# Varying a nanobody against methylmalonyl-CoA epimerase

The starting design is a 115-residue nanobody with no clearly defined seat on its target, a methylmalonyl-CoA epimerase from Chlorobiaceae. Every structure and every verdict on binding here comes from computation, not measurement.

Target sequence: MIKSIDHIAIAVTNLDDALKTFTSLLGSRENEVRVEEVPTEGVRVAFLPVGGTKIELLEPMNEESPIAKYLEKNGGGIHHIAFNTDSVAEEQERVKGTGIRTLGEVRHGAGGKDILFLHPKDTGRVLVELCSKKTPETAAD

Starting nanobody: QLQLVESGGGLVQAGGSMRLSCAASRNIRYYEMGWHRQAPGKQRELVAKIYGDSTDYADSVKGRFTISRDNTKNTVYLQMNSLKVEDTAVYYCAADDHLMAEEYWGQGTQVTVSS

Backbone model:
Amino acid sequence: MIKSIDHIAIAVTNLDDALKTFTSLLGSRENEVRVEEVPTEGVRVAFLPVGGTKIELLEPMNEESPIAKYLEKNGGGIHHIAFNTDSVAEEQERVKGTGIRTLGEVRHGAGGKDILFLHPKDTGRVLVELCSKKTPETAAD
Amino acid sequence: QLQLVESGGGLVQAGGSMRLSCAASRNIRYYEMGWHRQAPGKQRELVAKIYGDSTDYADSVKGRFTISRDNTKNTVYLQMNSLKVEDTAVYYCAADDHLMAEEYWGQGTQVTVSS
């Protein structure tokens, strides 16, 4: 079941500049902002809480990052919207039944979450992520 | 655009080994790379995938097949050991960039395991 918006991710060229902009917009303090690197995705991420959800600012770590490619093509802006779910695996099966294509299979993301992206051609040209806390492994191997 | 070219397929005796290679035209560092196979009259199935240092395998190949990659050569490998007749299929290399919503496939390489 879709529970809430987990985050809205925004691709930015410079994280420090974007943090100044968004903390001013939100009326928040920069010491309330958590930043972490996600080397497997080639990004630095800043997490800005907004109510029960968050804004994620994505800065490429290098020129080969998918976010660097996104910025080159689009100049910046909202990269994706993520929905919190009870189980990404269960939502994957439900979503396939609706005719919405998934991008690959469920995989492990940062922070101990399961994640799955949906094909933006099937979601109004918006890249959508489904996420949940990691499901305990069952049995064998 | 990312182009994928498989090689290393052919005929092999049951119990034997074979290594498939998938050469990519660009850096594959941030892609989820995988091998899929399609036997005659069957649906294409996932064989193995690798993302970062994480690997995953179909139950039918666990302990026999190993996926690996060399990012400096933009190449992904599938080492296939203890081959069985039922491993006969066309093997496809795939690459997924989920953040760009991009999916790429190779043209496939035939693997035939004779008894």
């Amino acid at each position: 079941m879709i529970k809430s918006i987990d985050h809205i991710a925004i691709a930015v060229t410079n994280l420090d500049d974007a943090l100044k902009t968004f903390t001013s917009l939100l009326g928040s303090r920069e010491n309330e902002v958590r930043v972490e690197e996600v080397p497997t995705e080639g990004v630095r991420v800043a997490f800005l809480p907004v109510g029960g959800t968050k804004i994620e600012l994505l800065e490429p770590m290098n020129e080969e990052s998918p976010i660097a490619k996104y910025l080159e093509k689009n100049g910046g802006g909202i990269h994706h919207i993520a929905f919190n779910t009870d189980s990404v695996a269960e939502e994957q099966e439900r979503v396939k039944g609706t005719g919405i294509r998934t991008l690959g299979e469920v995989r492990h993301g940062a922070g101990g979450k399961d994640i799955l992206f949906l094909h933006p051609k099937d979601t109004g040209r918006v890249l959508v992520e489904l996420c949940s806390k990691k499901t305990p492994e069952t049995a064998a191997d | 655009q990312l182009q994928l070219v498989e090689s290393g397929g052919g005929l092999v005796q049951a119990g034997g080994s074979m290594r498939l290679s998938c050469a990519a035209s660009r850096n594959i560092r941030y892609y989820e790379m995988g091998w899929h196979r399609q036997a005659p009259g069957k649906q294409r199935e996932l064989v193995a995938k690798i993302y970062g240092d994480s690997t995953d395998y179909a139950d039918s190949v666990k302990g026999r097949f190993t996926i690996s990659r060399d990012n400096t050569k933009n190449t992904v490998y599938l080492q296939m050991n203890s081959l069985k007749v039922e491993d006969t299929a066309v093997y496809y290399c795939a690459a997924d960039d989920h953040l760009m919503a991009e999916e790429y496939w190779g043209q496939g390489t035939q693997v035939t395991v004779s008894s």

Residues are numbered sequentially along each chain, not by an antibody scheme. Each trial alters the running best, initially the starting design.

## Trial 1: Y30->M

Does Y30->M increase binding, decrease it or leave it unchanged? Predicted binding decreases. The swap replaces an aromatic ring and its hydroxyl with a flexible, nonpolar chain in CDR1, the nanobody's first binding loop. Neither version can be placed reliably on the target, so contacts cannot explain the loss. Y30 stays.

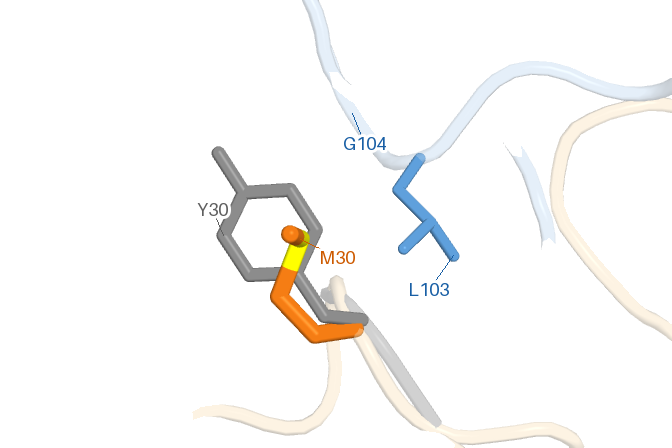
Y30->M near target L103 and G104, with the old binder laid onto the new pose, the old side chain gray, the new one orange and target residues blue. Dashes in these pictures mark polar contacts in a single prediction; some don't hold up in repeat predictions, and the text doesn't count them.

## Trial 2: R29->Y and Y31->W

Would a variant with R29->Y and Y31->W be preferred over the running best? No, the starting design is predicted to bind better. CDR1 loses a positive charge and gains aromatic bulk, but its placement remains too uncertain to suggest a cause. Both swaps are dropped.

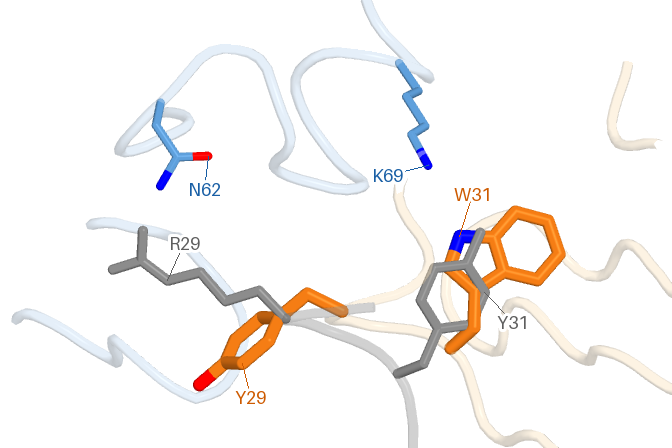
R29->Y and Y31->W, shown with target N62 and K69.

## Trial 3: R29->E, Y31->F and H98->Y

After R29->E, Y31->F and H98->Y, how well does the nanobody bind? Less well than before, the prediction says. The swaps reverse a charge and remove a hydroxyl in CDR1, and enlarge a ring in CDR3. There are still no dependable contacts to interpret, and the starting design stands.

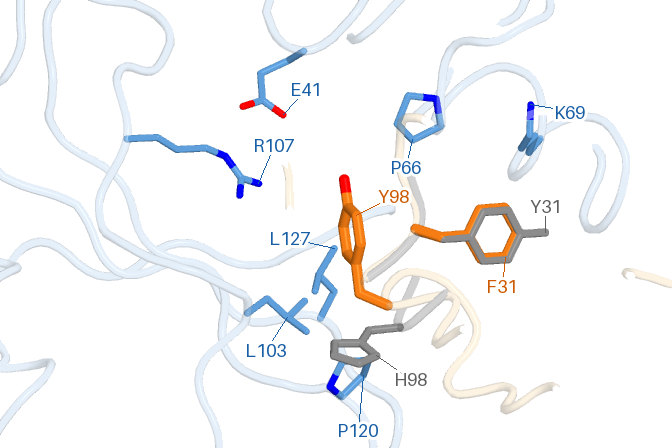
H98->Y and Y31->F near target E41, P66, L103 and R107, with the old binder laid onto the new pose.

## Trial 4: Y51->H, D97->N and H98->Y

Do Y51->H, D97->N and H98->Y enhance affinity over the running best? Yes, predicted affinity is enhanced, and all three carry forward.

The nanobody now settles into a defined pose. Its H51, in CDR2, hydrogen-bonds to target E41. In CDR3, N97 rests on target P66, while Y98 lies against target L103, G104, R107 and F117. Removing the charge of binder D97 may suit a site that includes the acidic target residues E41 and E64, but this trial isolates no single swap.

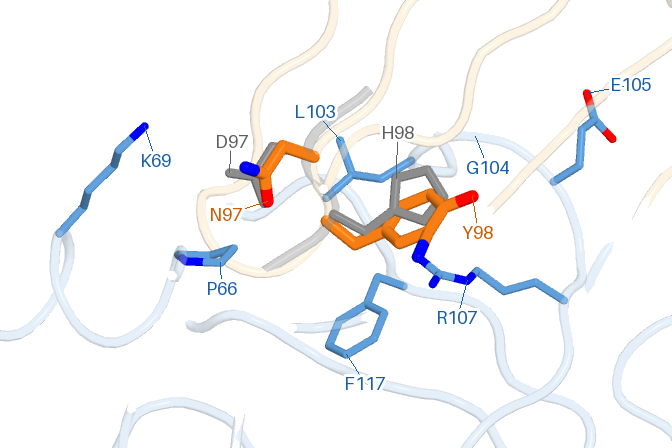
H98->Y and D97->N, shown with target P66, L103, G104, R107 and F117.

## Trial 5: Y30->V, K49->Y and M100->E

Is the combination of Y30->V, K49->Y and M100->E an upgrade? No, it is a large predicted downgrade and is discarded.

In the running best, binder Y30 spans target T40 to G42 and E64 to P66 and hydrogen-bonds to target N62. Binder K49 bonds to the backbone of target V106, and binder M100 lies against target P66, K69 and Y70. The variant has no reliable pose. A shorter side chain, a lost amine or an acid in place of nonpolar packing could each be responsible.

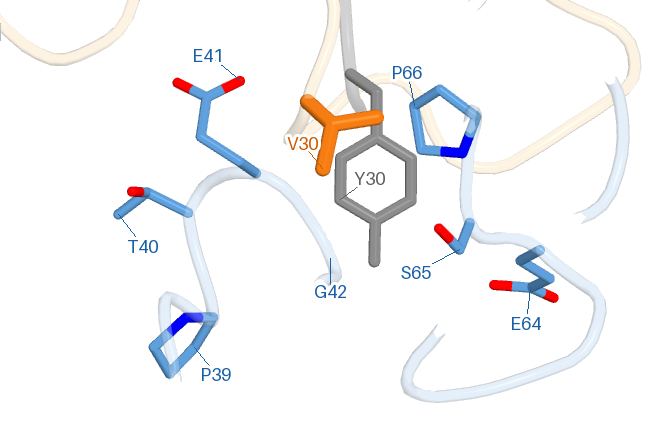
Y30->V, shown with target P39 to G42 and E64 to P66.

## Trial 6: E32->K and M100->I

What is the call on E32->K with M100->I: keep, cut or indifferent? Indifferent; modelled binding is about flat, and the running best stays.

Binder E32, in CDR1, only grazes target G104, E105 and R107, and K32 finds no lasting partner. Binder I100 keeps target P66 but gives up K69 and Y70. Elsewhere, binder A101 reaches target L103 and binder K49 leaves target E105, so gains and losses may offset each other.

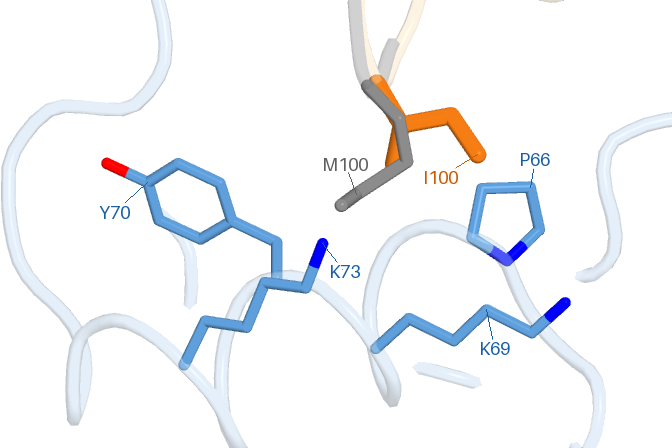
M100->I, shown with target P66, K69, Y70 and K73.

## Trial 7: Y98->H

Does Y98->H raise binding, lower it or leave it unchanged? It raises predicted binding and joins the running best.

The smaller ring keeps target L103, R107 and F117 but releases G104. Binder H51 gains target T40, binder M100 loses target Y70, and binder R26 no longer sits near the like-charged target K69. Histidine may let the loops settle more comfortably. Since this restores the starting residue, the advance over the start rests on Y51->H, D97->N or both.

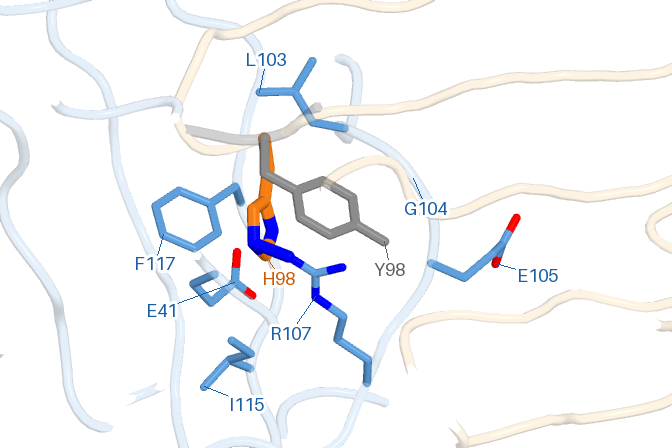
Y98->H, shown with target L103, G104, R107 and F117.

## Trial 8: Y30->R, D96->H and L99->M

Would a variant with Y30->R, D96->H and L99->M be preferred? No, the running best is predicted to bind far better and remains in place.

The pose shifts. Binder R30 leaves the tyrosine's site for a salt bridge with target E72, and position 96 in CDR3 loses its contact with target G104. Binder M99 keeps a backbone hydrogen bond to target H79 but loses target E41 and F117. Binder K49 also loses its bond to target V106. New polar contacts apparently do not make up for the disrupted fit.

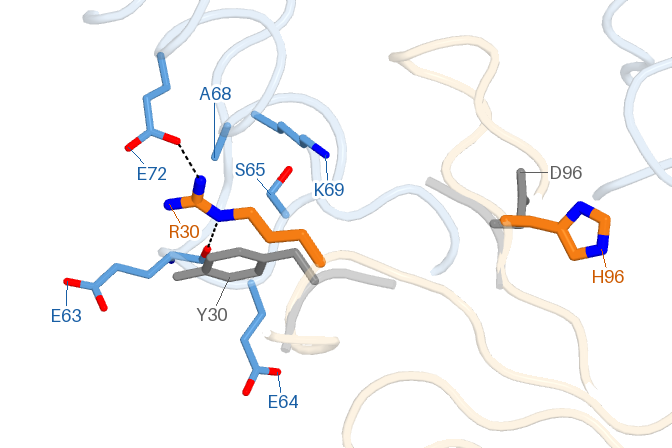
Y30->R and D96->H with target E63, E64, K69 and E72, the old binder laid onto the new pose.

## Trial 9: H51->E and M100->V

After H51->E and M100->V, how well does the nanobody bind? It is expected to bind far less well, so neither is kept.

Binder H51 had touched target T40 and hydrogen-bonded to target R107, while binder M100 covered target P66 and K69. The variant cannot be placed with confidence. Glutamate may be repelled by target E41, and valine may be too short, but these effects cannot be separated.

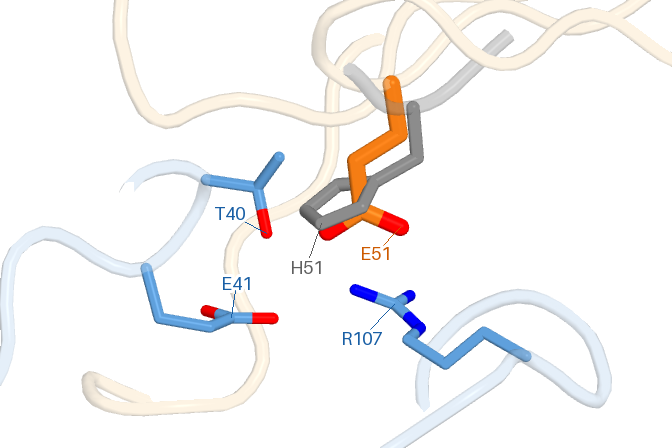
H51->E, shown with target T40, E41 and R107.

## Trial 10: K49->Y, D96->E and A101->F

Do K49->Y, D96->E and A101->F enhance affinity? No, computed affinity is greatly diminished, and the running best holds.

Beforehand, binder K49 bonds to the backbone of target V106, binder D96 touches target G104, and A101 in CDR3 touches target P120. Afterwards no clear pose remains, perhaps because the bulkier residues crowd the interface. K49->Y has now appeared in two large losses, though never alone.

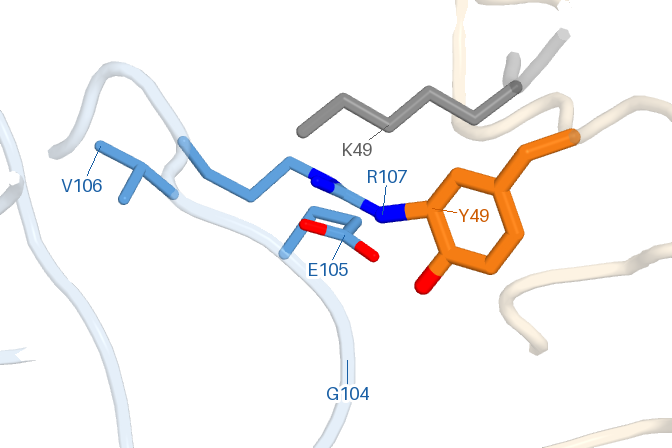
K49->Y, shown with target G104 to R107.

## Trial 11: D96->L and M100->L

Is D96->L with M100->L an upgrade? Yes, a predicted upgrade, and both carry forward.

Binder L96 leans on target L103, whereas the aspartate touched target G104. Binder L100 retains methionine's contacts with target P66 and K69. Binder E32 gains a salt bridge to target R107, although binder H98 leaves target L103 and binder R26 again nears target K69. Pairing two leucines is a plausible hydrophobic gain, but neither swap is tested alone.

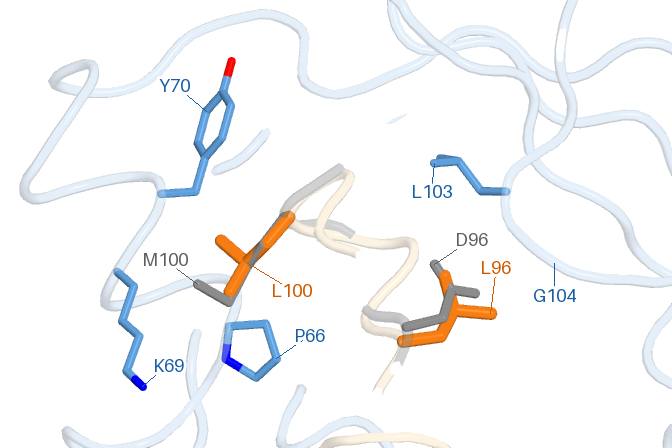
D96->L and M100->L, shown with target P66, K69, Y70, L103 and G104.

## Trial 12: K49->R and H98->E

Keep, cut or indifferent for K49->R with H98->E? Indifferent; predicted binding hardly moves, and the running best is unchanged.

Binder R49 preserves lysine's bond to the backbone of target V106. Binder E98 still touches target F117 and replaces histidine's hydrogen bond to target R107 with a salt bridge. However, binder E32 and H51 lose their bonds to that arginine, which suggests that it has simply traded partners.

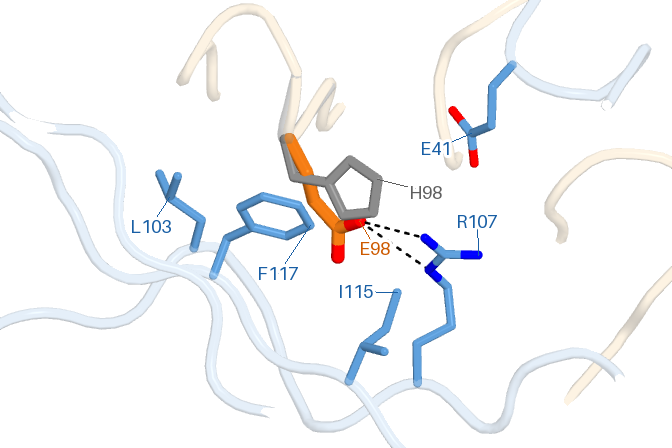
H98->E, shown with target E41, L103, R107, I115 and F117.

## Trial 13: H51->Y and H98->P

Is binding increased, decreased or unchanged by H51->Y and H98->P? It is predicted to decrease, so both histidines stay.

Binder Y51 holds target T40 and R107 but loses the hydrogen bond to target E41. Binder P98 meets target L103 and F117, yet its side chain cannot hydrogen-bond to R107. These polar losses, or proline's stiffening of CDR3, may outweigh a new contact between binder L96 and target G104.

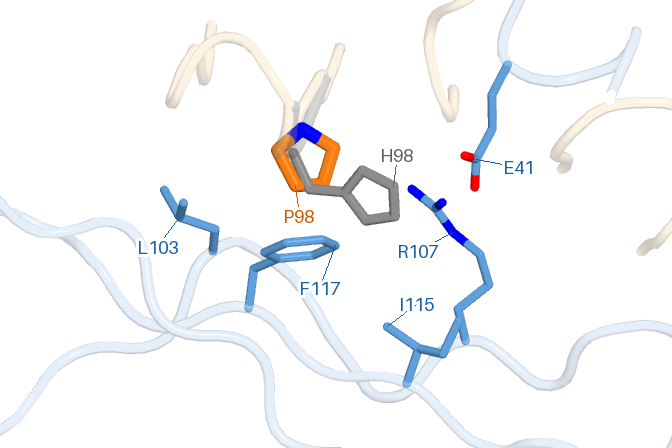
H98->P, shown with target E41, L103, R107, I115 and F117.

## Trial 14: D56->Y, H98->R and A101->I

Would a variant with D56->Y, H98->R and A101->I be preferred? No, the running best has better modelled binding and is retained.

Binder R98 bonds to the backbone of target L103 and E105, but puts a positive charge beside target R107, which loses its salt bridge to binder E32. That repulsion may outweigh the wider reach of binder I101, which adds target L103 and L127 to P120. In CDR2, position 56 loses only a glancing contact with target H108.

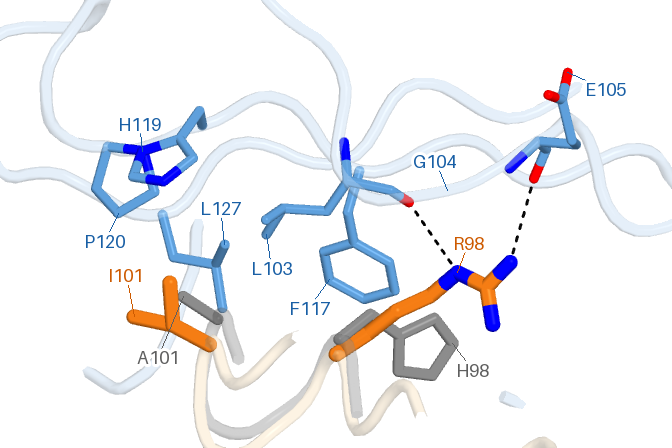
H98->R and A101->I, shown with target L103, E105, F117, P120 and L127.

## Trial 15: N27->H, Y30->M and H51->Y

After N27->H, Y30->M and H51->Y, how well does the nanobody bind? Predicted binding is weaker, and none is kept.

In CDR1, H27 only brushes target E64, where N27 made a hydrogen bond. Binder M30 keeps target G42, E64 and P66 but loses T40, E41, S65 and the bond to N62. Binder Y51 bonds to target E41 and the T40 backbone, but no longer to R107. The thinner CDR1 contacts are a plausible cause, consistent with Y30->M alone in trial 1.

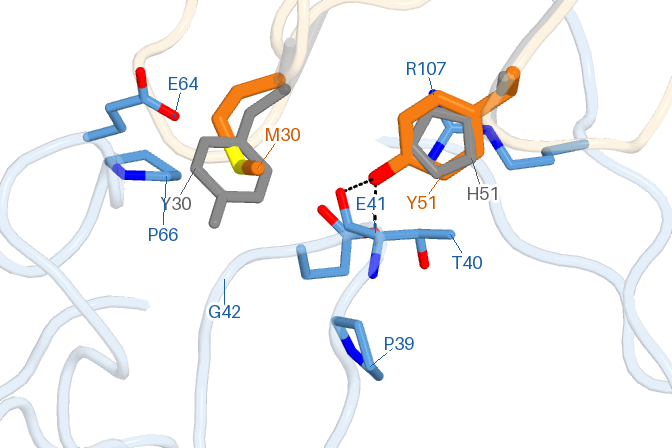
Y30->M and H51->Y, shown with target T40, E41, G42, E64, P66 and R107.

## The overall best design

The design from trial 11 comes out on top, carrying Y51->H, D96->L, D97->N and M100->L. It is predicted to bind far better than the start, with moderate confidence in the modelled interface.

Final sequence: QLQLVESGGGLVQAGGSMRLSCAASRNIRYYEMGWHRQAPGKQRELVAKIHGDSTDYADSVKGRFTISRDNTKNTVYLQMNSLKVEDTAVYYCAALNHLLAEEYWGQGTQVTVSS

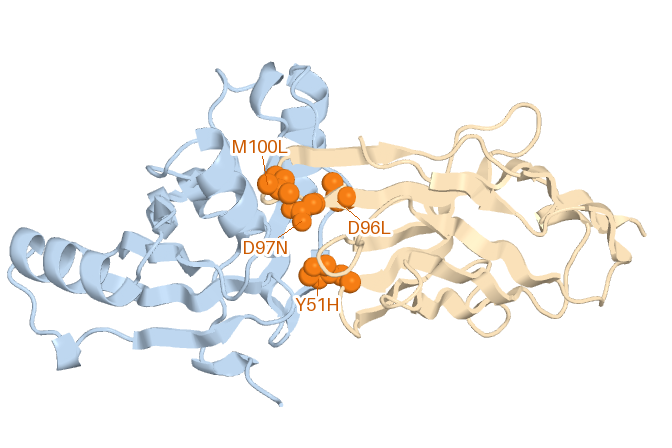
The whole final complex, with the target pale blue, the binder pale orange and side chains that differ from the start as orange spheres.

## What this target wants from a binder

The predictions favor tyrosine at binder position 30, where it spans the target loops around E41 and P66 and hydrogen-bonds to N62. Nearby, binder N27 and R29 hold target E64 through a hydrogen bond and a salt bridge.

In CDR3, they favor uncharged, mostly nonpolar side chains: L96 against target L103, N97, L99 and L100 around target P66, and A101 on target P120. The backbone of binder L99 also bonds to target H79.

Target R107 is best served by polar or acidic partners, here binder E32, H51 and H98, with H51 also bonding to target E41. Histidine beats tyrosine at binder position 98 in a direct comparison. Binder position 49 appears to suit a long, positive hydrogen-bond donor that reaches the backbone of target V106.

The predictions argue against replacing binder Y30, and against tyrosine at 49, glutamate or tyrosine at 51, arginine or proline at 98, and glutamate or valine at 100. Most of these warnings come from combined swaps, so the blame on any one residue remains an inference.